Interviewer: The target is a DUF4279 domain-containing protein, with this sequence: MNDTRVLHTVAIYLKGDDLVPEELNARIGTEADESHRRGDNYISANGREITRRTGLWKLSRTEKSTVDLPALLKQLTSELSVKNAGLSDLPGVEEAFVDVFIAQAADAGGGGTSEFEIDSSSIAELGKLGLPIRFTIAIIRD

The starting minibinder is: SRPRLKDRKFKFDKKNNLYILTLEILHEGKIFKFIYKISPAGEVLDEEGEIDEKIVDEVLEIIDKALVVAIIMAKDN

Here is the predicted structure of the unmutated complex.
Amino acid sequence: MNDTRVLHTVAIYLKGDDLVPEELNARIGTEADESHRRGDNYISANGREITRRTGLWKLSRTEKSTVDLPALLKQLTSELSVKNAGLSDLPGVEEAFVDVFIAQAADAGGGGTSEFEIDSSSIAELGKLGLPIRFTIAIIRD
Amino acid sequence: SRPRLKDRKFKFDKKNNLYILTLEILHEGKIFKFIYKISPAGEVLDEEGEIDEKIVDEVLEIIDKALVVAIIMAKDN
């Protein structure tokens, strides 16, 4: 659907109550794009202070086209050091997964069909991570 | 149990020249409503809604995804 707006975000999420982002940055060999510790404060648009209840380390890549989930996956996996065995085994990590977020505009009738593909080499690279892959699909209506 | 998005509405308010994103998030049989006002430049101008502290990180994750989409849509018009 060439006229359908598509947003793809592929992300690795590492979560845990005792997660220390700086330690994970060092062990993984790259810095998270988004991270926090349990107890860190999030400041909302209204200035409300909201306390984080767990830690997060997140690395993500986003593309605003009908392309190219395999390319996003390869970008994401290429930033990880082969020196890291098992992301889910890192200290402080209680939950780990890959999230494939796809936001797609509905057609004029409120529906539509889209197709996306993950090639075999990308599947192989993802398999090395040993993580579940979660798909989050949002259909956007006017 | 995890919270999940039950409903999403996104509208342009011509009178105030801003977009309104309304989210309903379901958790353990309860619905939590959130409203965000977004400028055409993509800035979040106002927010409403109460976040349960026990699930705050999960709720913010859902909201963040919805906001990224809404901000992009607001700026594309």
């Amino acid at each position: 659907m060439n006229d359908t707006r598509v947003l793809h975000t592929v992300a690795i999420y590492l979560k845990g109550d005792d997660l220390v982002p700086e330690e994970l940055n060092a062990r993984i060999g790259t810095e998270a794009d988004e991270s926090h510790r349990r107890g860190d404060n999030y400041i909302s648009a209204n200035g409300r202070e909201i306390t984080r209840r767990t830690g997060l380390w997140k690395l993500s890549r986003t593309e605003k086209s009908t392309v190219d989930l395999p390319a996003l996956l390869k970008q994401l996996t290429s930033e990880l050091s082969v020196k890291n065995a098992g992301l889910s085994d890192l200290p402080g990590v209680e939950e780990a997964f890959v999230d494939v977020f796809i936001a797609q505009a509905a057609d004029a009738g409120g529906g539509g069909t889209s197709e996306f593909e993950i090639d075999s080499s990308s599947i192989a690279e993802l398999g090395k991570l040993g993580l579940p892959i979660r798909f989050t699909i949002a259909i956007i209506r006017d | 149990s995890r919270p999940r998005l039950k409903d999403r509405k996104f509208k342009f308010d011509k009178k105030n020249n801003l977009y309104i994103l309304t989210l309903e998030i379901l958790h353990e049989g309860k619905i939590f409503k959130f409203i965000y006002k977004i400028s055409p430049a993509g800035e979040v101008l106002d927010e409403e809604g109460e976040i349960d502290e026990k699930i705050v990180d999960e709720v913010l994750e859902i909201i963040d995804k919805a906001l990224v989409v809404a901000i992009i849509m607001a700026k594309d018009n």

Designer: Every structure and binding outcome here is a computer prediction, not a measurement.

Interviewer: Does Val56 to Pro, in the binder's helix, improve binding to the target?

Designer: No, it makes predicted binding worse. Valine rests against the target's Ile50 and Arg53, whereas proline only grazes Arg53. The binder's Asp57 also loses its salt bridge to target Arg52, and new contacts elsewhere don't compensate. Proline restricts the backbone and lacks an amide hydrogen, so it may distort this stretch. The starting design remains the baseline.

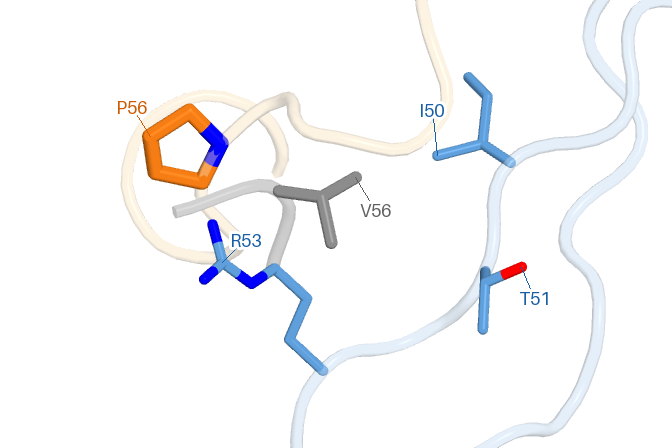
Binder Val56 to Pro, with the old side chain gray, the new one orange, and target Ile50, Thr51 and Arg53 blue. Throughout, dashed lines are the polar contacts of just the one model drawn; the text follows the consensus of the predictions, so the two can differ.

Interviewer: Is binding impaired by Ile72 to Tyr, farther along that helix?

Designer: No, it's predicted to be preserved. Both side chains lie against the target's Leu7 and Lys64, and tyrosine also reaches its Arg5. There seems to be room for a ring but little benefit from it, so isoleucine stays.

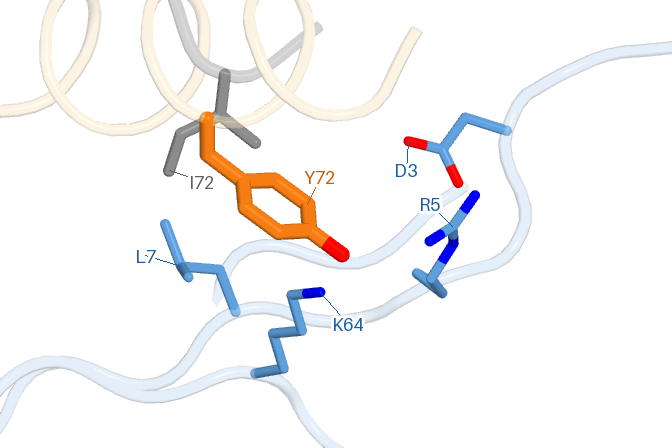
Binder Ile72 to Tyr, with target Asp3, Arg5, Leu7 and Lys64.

Interviewer: In your opinion, does Arg2 to Tyr, in a binder loop, push affinity up or down?

Designer: Down, in the prediction. Arginine sits near the target's Arg134, so removing a like charge might look helpful. But tyrosine finds no lasting contact, and the mutant falls behind even though binder Lys65 gains a hydrogen bond to target Thr136. The contacts don't readily explain this.

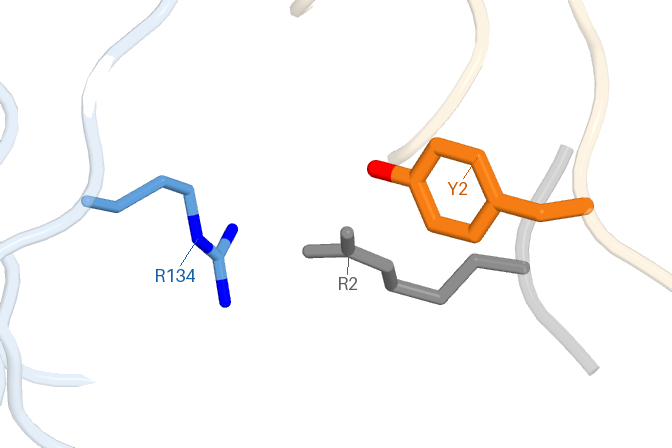
Binder Arg2 to Tyr, with target Arg134.

Interviewer: Does Asp57 to Thr, in the helix, reduce the binder's affinity?

Designer: Yes, it reduces the computed affinity. Aspartate forms a salt bridge with the target's Arg52, nestles against Arg52 and Thr54, and hydrogen-bonds to the target backbone at Arg53 and Thr54. Threonine merely brushes that loop, and binder Leu60 loses contact with target Tyr42. A neutral, branched side chain probably can't replace a carboxylate that serves several partners at once.

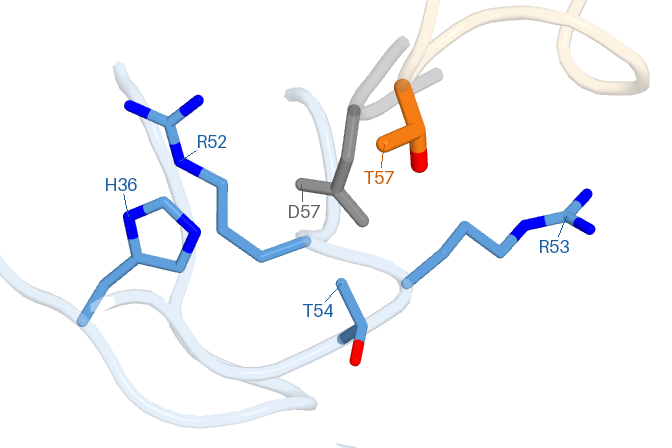
Binder Asp57 to Thr, with target His36, Arg52, Arg53 and Thr54.

Interviewer: Does Gly49 to Asp, in a binder loop, improve binding?

Designer: No, modelled binding gets worse. A backbone hydrogen bond to target Arg48 gives way to a salt bridge with the same residue. The binder's Ile51 gains contacts, but its Glu47 lets go of target Ser44 and its Val56 leaves target Ile50. Glycine's flexibility may let the neighboring residues settle into place.

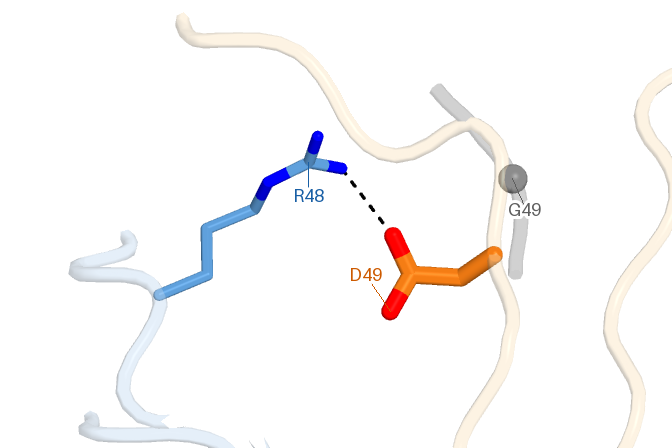
Binder Gly49 to Asp, with target Arg48.

Interviewer: Is binding impaired by Val68 to Thr, in the binder's helix?

Designer: No, the prediction holds about level. The two side chains have similar shapes, and each only skims the target's Leu7. Swapping a methyl for a hydroxyl seems to matter little at so light a contact. The baseline keeps valine.

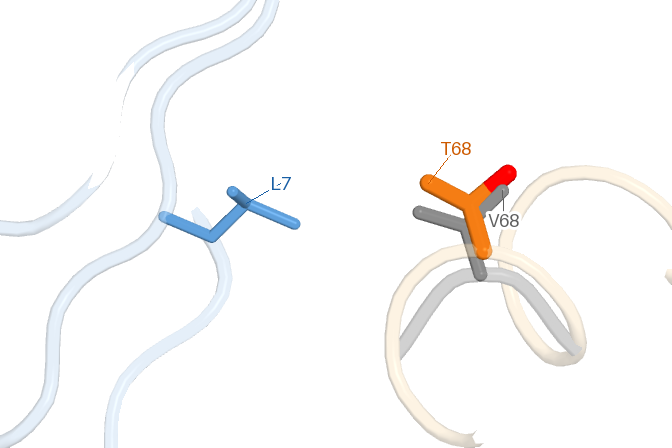
Binder Val68 to Thr, with target Leu7.

Interviewer: Which way does Asp46 to Gly, in the binder's fourth strand, push affinity?

Designer: Neither direction, as modelled. The hydrogen bond to target Asn46 goes, while salt bridges appear from binder Arg8 to target Asp142 and from binder Glu47 to target Arg48. Either these offset the loss or that bond is worth little. The substitution isn't kept.

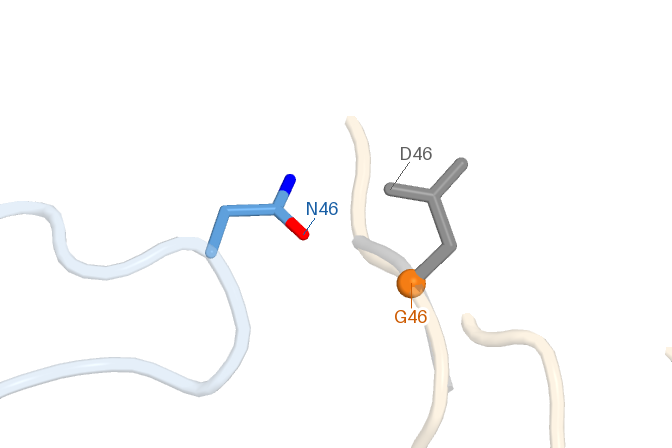
Binder Asp46 to Gly, with target Asn46.

Interviewer: Does Lys65 to Thr, midway along the helix, reduce the binder's affinity?

Designer: Yes, predicted affinity falls. Lysine pairs with the target's Asp99 and lies against its Phe101. Threonine keeps the ring contact and hydrogen-bonds to target Tyr13, but the salt bridge is gone. Among other shifts, binder Ile72 leaves target Lys64. Lysine's reach and positive charge seem to suit this part of the target's sheet.

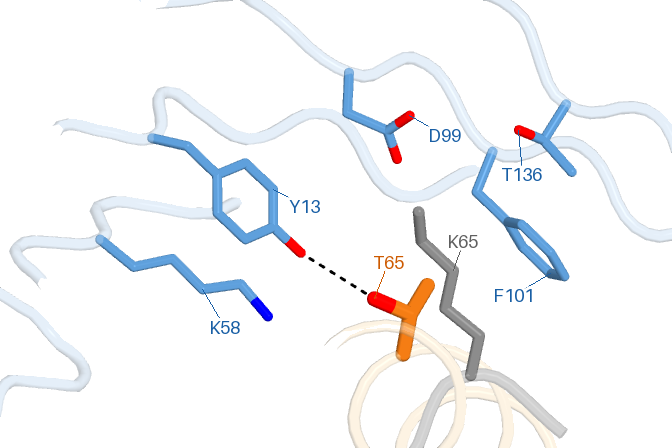
Binder Lys65 to Thr, with target Tyr13, Asp99, Phe101 and Thr136.

Interviewer: Does Glu53 to Leu, in the loop before the binder's helix, improve binding?

Designer: Yes, predicted binding improves, and this mutant becomes the baseline. Glutamate hardly meets the target's Arg53, despite their opposite charges, while leucine makes a backbone hydrogen bond to it. Binder Ile51 now leans on target Arg48 and Ile50, and binder Leu60 also meets Ile50. In exchange, binder Val56 leaves target Arg53, and binder Asp76 loses its salt bridge to target Lys64. Since leucine's side chain can't hydrogen-bond, the benefit may come from how the loop sits.

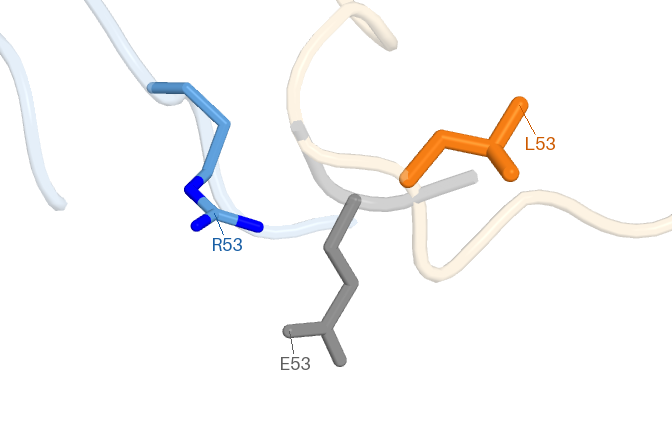
Binder Glu53 to Leu, with target Arg53.

Interviewer: Is binding impaired by Ile51 to Val, nearby in the binder?

Designer: Yes, it's predicted to be severely impaired. Valine is only one carbon smaller and still touches the target's Arg48 and Ile50. The losses are elsewhere: binder Val56 leaves target Ile50, binder Asp57 loses its salt bridge to target Arg52, and binder Val68 leaves target Leu7. A new hydrogen bond from binder Glu47 to the backbone of target Ala45 doesn't rescue it. The binder may shift as a whole, but the local contacts don't explain so large a drop.

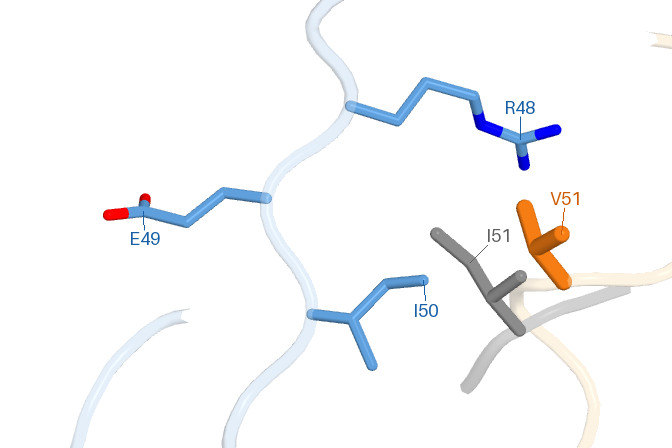
Binder Ile51 to Val, with target Arg48, Glu49 and Ile50.

Interviewer: Would you say Arg8 to Met, in the binder's first strand, moves affinity up or down?

Designer: Up, by the prediction, so it joins Leu53 in the baseline. Arginine makes only glancing contact with the target's Ile140. Methionine settles against it, and its backbone hydrogen-bonds to the backbone of target Arg141. Binder Leu5 also reaches target Phe101, and binder Asp7 forms a salt bridge with Arg141. An uncharged, greasy side chain plausibly suits Ile140 and lets the strands draw together. The gain comes despite binder Lys9 nearing the positive Arg141, and binder Ile51 and Leu60 losing their recently gained contacts.

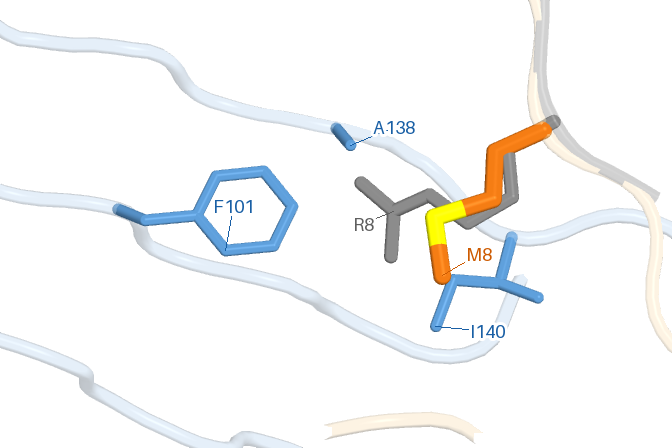
Binder Arg8 to Met, with the old binder laid onto the new pose, and target Phe101, Ala138 and Ile140.

Interviewer: Does Val44 to Ile, in a loop, reduce the binder's affinity?

Designer: No, it leaves the computed affinity about as it is. Either residue rests on the target's Ala45, and the extra carbon finds no new partner. Valine stays.

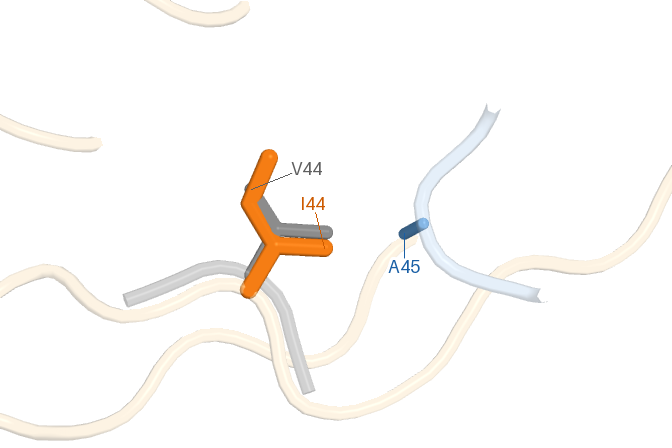
Binder Val44 to Ile, with target Ala45.

Interviewer: Does Glu61 to Lys, in the binder's helix, improve binding?

Designer: No, binding is expected to worsen. Glutamate lies against the target's Tyr13 and Lys15 and forms a salt bridge with the latter. Lysine keeps the tyrosine contact, but loses that bridge and brings a positive charge near target Arg134. Binder Glu58 takes over the pairing with Lys15, so repulsion may be the larger problem.

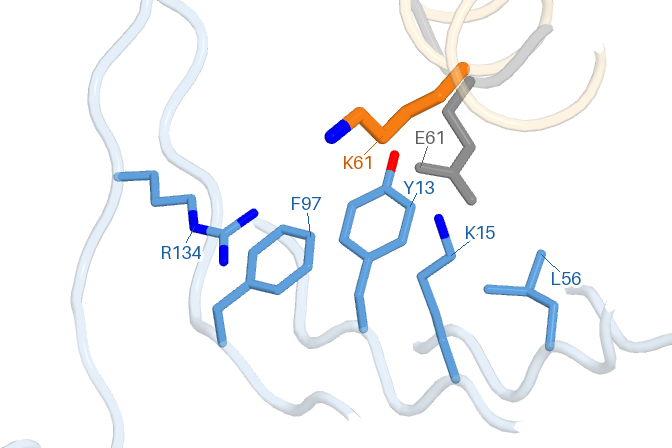
Binder Glu61 to Lys, with target Tyr13, Lys15 and Arg134.

Interviewer: Is binding impaired by Asp76 to Glu, at the end of the binder's helix?

Designer: No, it's preserved in the prediction. Aspartate pairs with target Lys64 again in this baseline, while the longer glutamate has no stable partner. That salt bridge appears dispensable, as is common for those exposed to water. The baseline is unchanged.

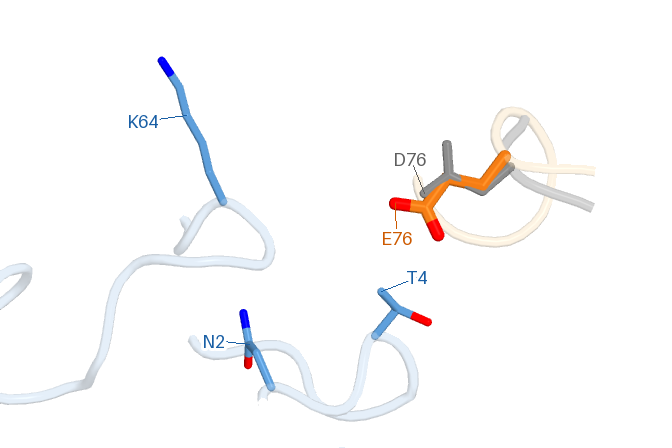
Binder Asp76 to Glu, with target Asn2, Thr4 and Lys64.

Interviewer: What's your view of Glu61 to Tyr: does the binder's affinity go up or down?

Designer: Neither, it seems from the prediction. Tyrosine gives up the salt bridge to target Lys15, but fits against the target's Tyr13, Phe97 and Asp99 and hydrogen-bonds to its Asp99 and Arg134. Binder Glu58 again picks up Lys15. Set beside the lysine mutant, this suggests the position can do without a negative charge if other contacts replace it, but takes poorly to a positive one. Glutamate stays.

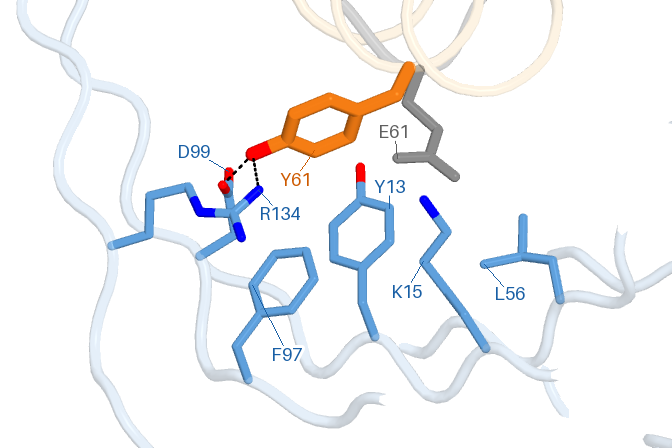
Binder Glu61 to Tyr, with target Tyr13, Lys15, Phe97, Asp99 and Arg134.

Interviewer: Does Phe10 to Leu, in the first strand, reduce the binder's affinity?

Designer: No, modelled affinity is much the same. The contact with target Arg141 is a hydrogen bond between backbones, which leucine also makes, so the ring seems unnecessary for it. The substitution isn't carried forward.

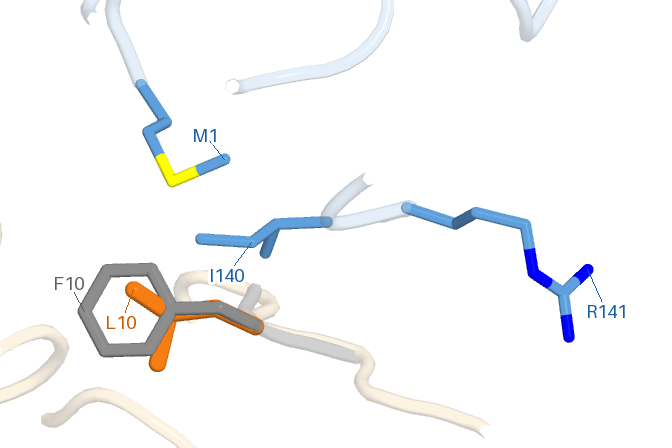
Binder Phe10 to Leu, with target Met1, Ile140 and Arg141.

Interviewer: Does Asp46 to Glu, in the binder's fourth strand, improve binding?

Designer: No, it's predicted to be roughly neutral. Glutamate loses the hydrogen bond to target Asn46, with nothing gained elsewhere. Together with the glycine mutant, this suggests the bond contributes little. Aspartate remains.

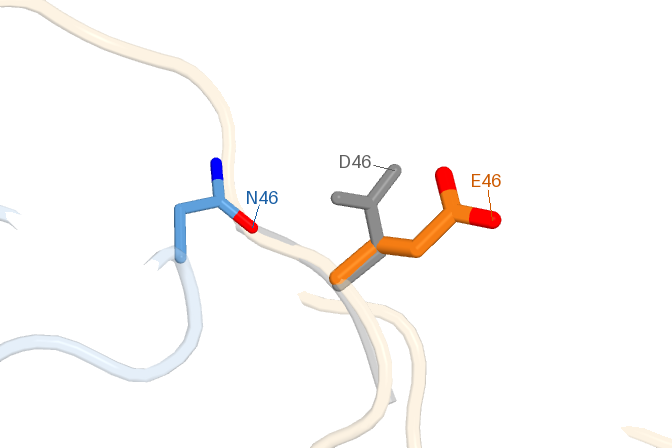
Binder Asp46 to Glu, with target Asn46.

Interviewer: Is binding impaired by Lys9 to His, in the binder's first strand?

Designer: No, computed binding is preserved. Histidine keeps the contact with target Arg141 and removes the close pairing of like charges. No clear gain follows, so that repulsion is probably mild, and lysine stays.

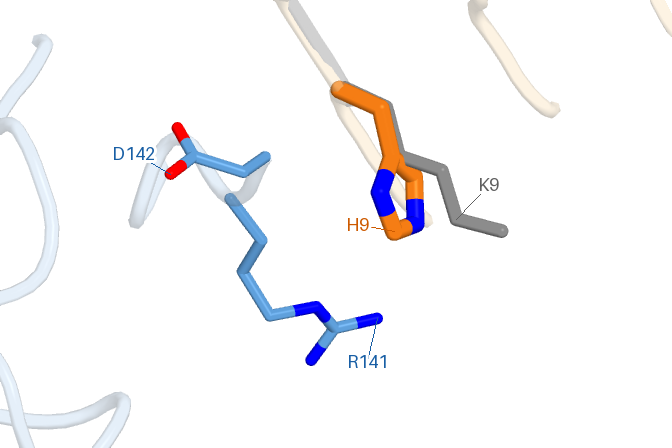
Binder Lys9 to His, with target Arg141 and Asp142.

Interviewer: Which design comes out best overall?

Designer: The one carrying Glu53 to Leu and Arg8 to Met. Its predicted binding is far better than the starting design's, and its interface is modelled with confidence. Its sequence is: SRPRLKDMKFKFDKKNNLYILTLEILHEGKIFKFIYKISPAGEVLDEEGEIDLKIVDEVLEIIDKALVVAIIMAKDN

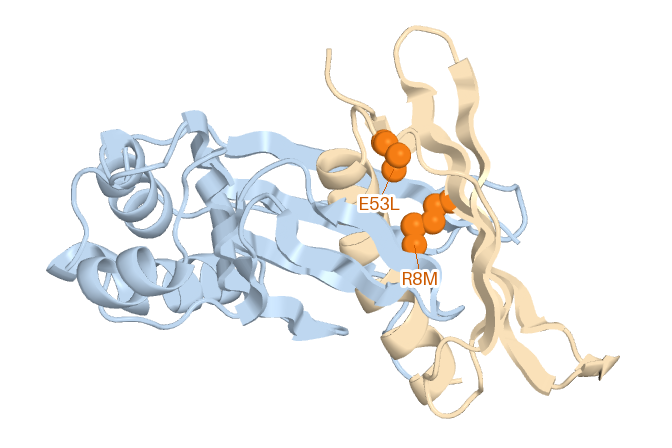
The whole final complex, with the target pale blue, the binder pale orange, and binder Met8 and Leu53 as orange spheres.

Interviewer: What does this target want from a binder?

Designer: Along the binder's helix, the predictions favor well-placed polar side chains: Asp57 gripping the target backbone at Arg53 and Thr54, and a long, positive Lys65 reaching target Asp99 and Phe101. Position 61 accepts glutamate or tyrosine against target Tyr13. Farther along, the binder's hydrophobic Val69, Ile72 and Met73 cover target Leu7, Phe101 and Ile140, though positions 69 and 73 are untested.

Outside the helix, they favor hydrophobic methionine over arginine at binder position 8, where the strand pairs with target Arg141, and leucine over glutamate at 53. They also favor keeping the binder's flexible Gly49, along with Ile51 and Arg2, whose value the contacts don't explain. Binder positions 9, 10, 44, 46, 68, 72 and 76 tolerate the substitutions tried.

The predictions argue against proline at binder position 56, threonine at 57 or 65, lysine at 61, and especially shortening Ile51 to valine. They also caution against judging a charge in isolation, since adding a salt bridge or removing a like-charge pair can still leave predicted binding worse.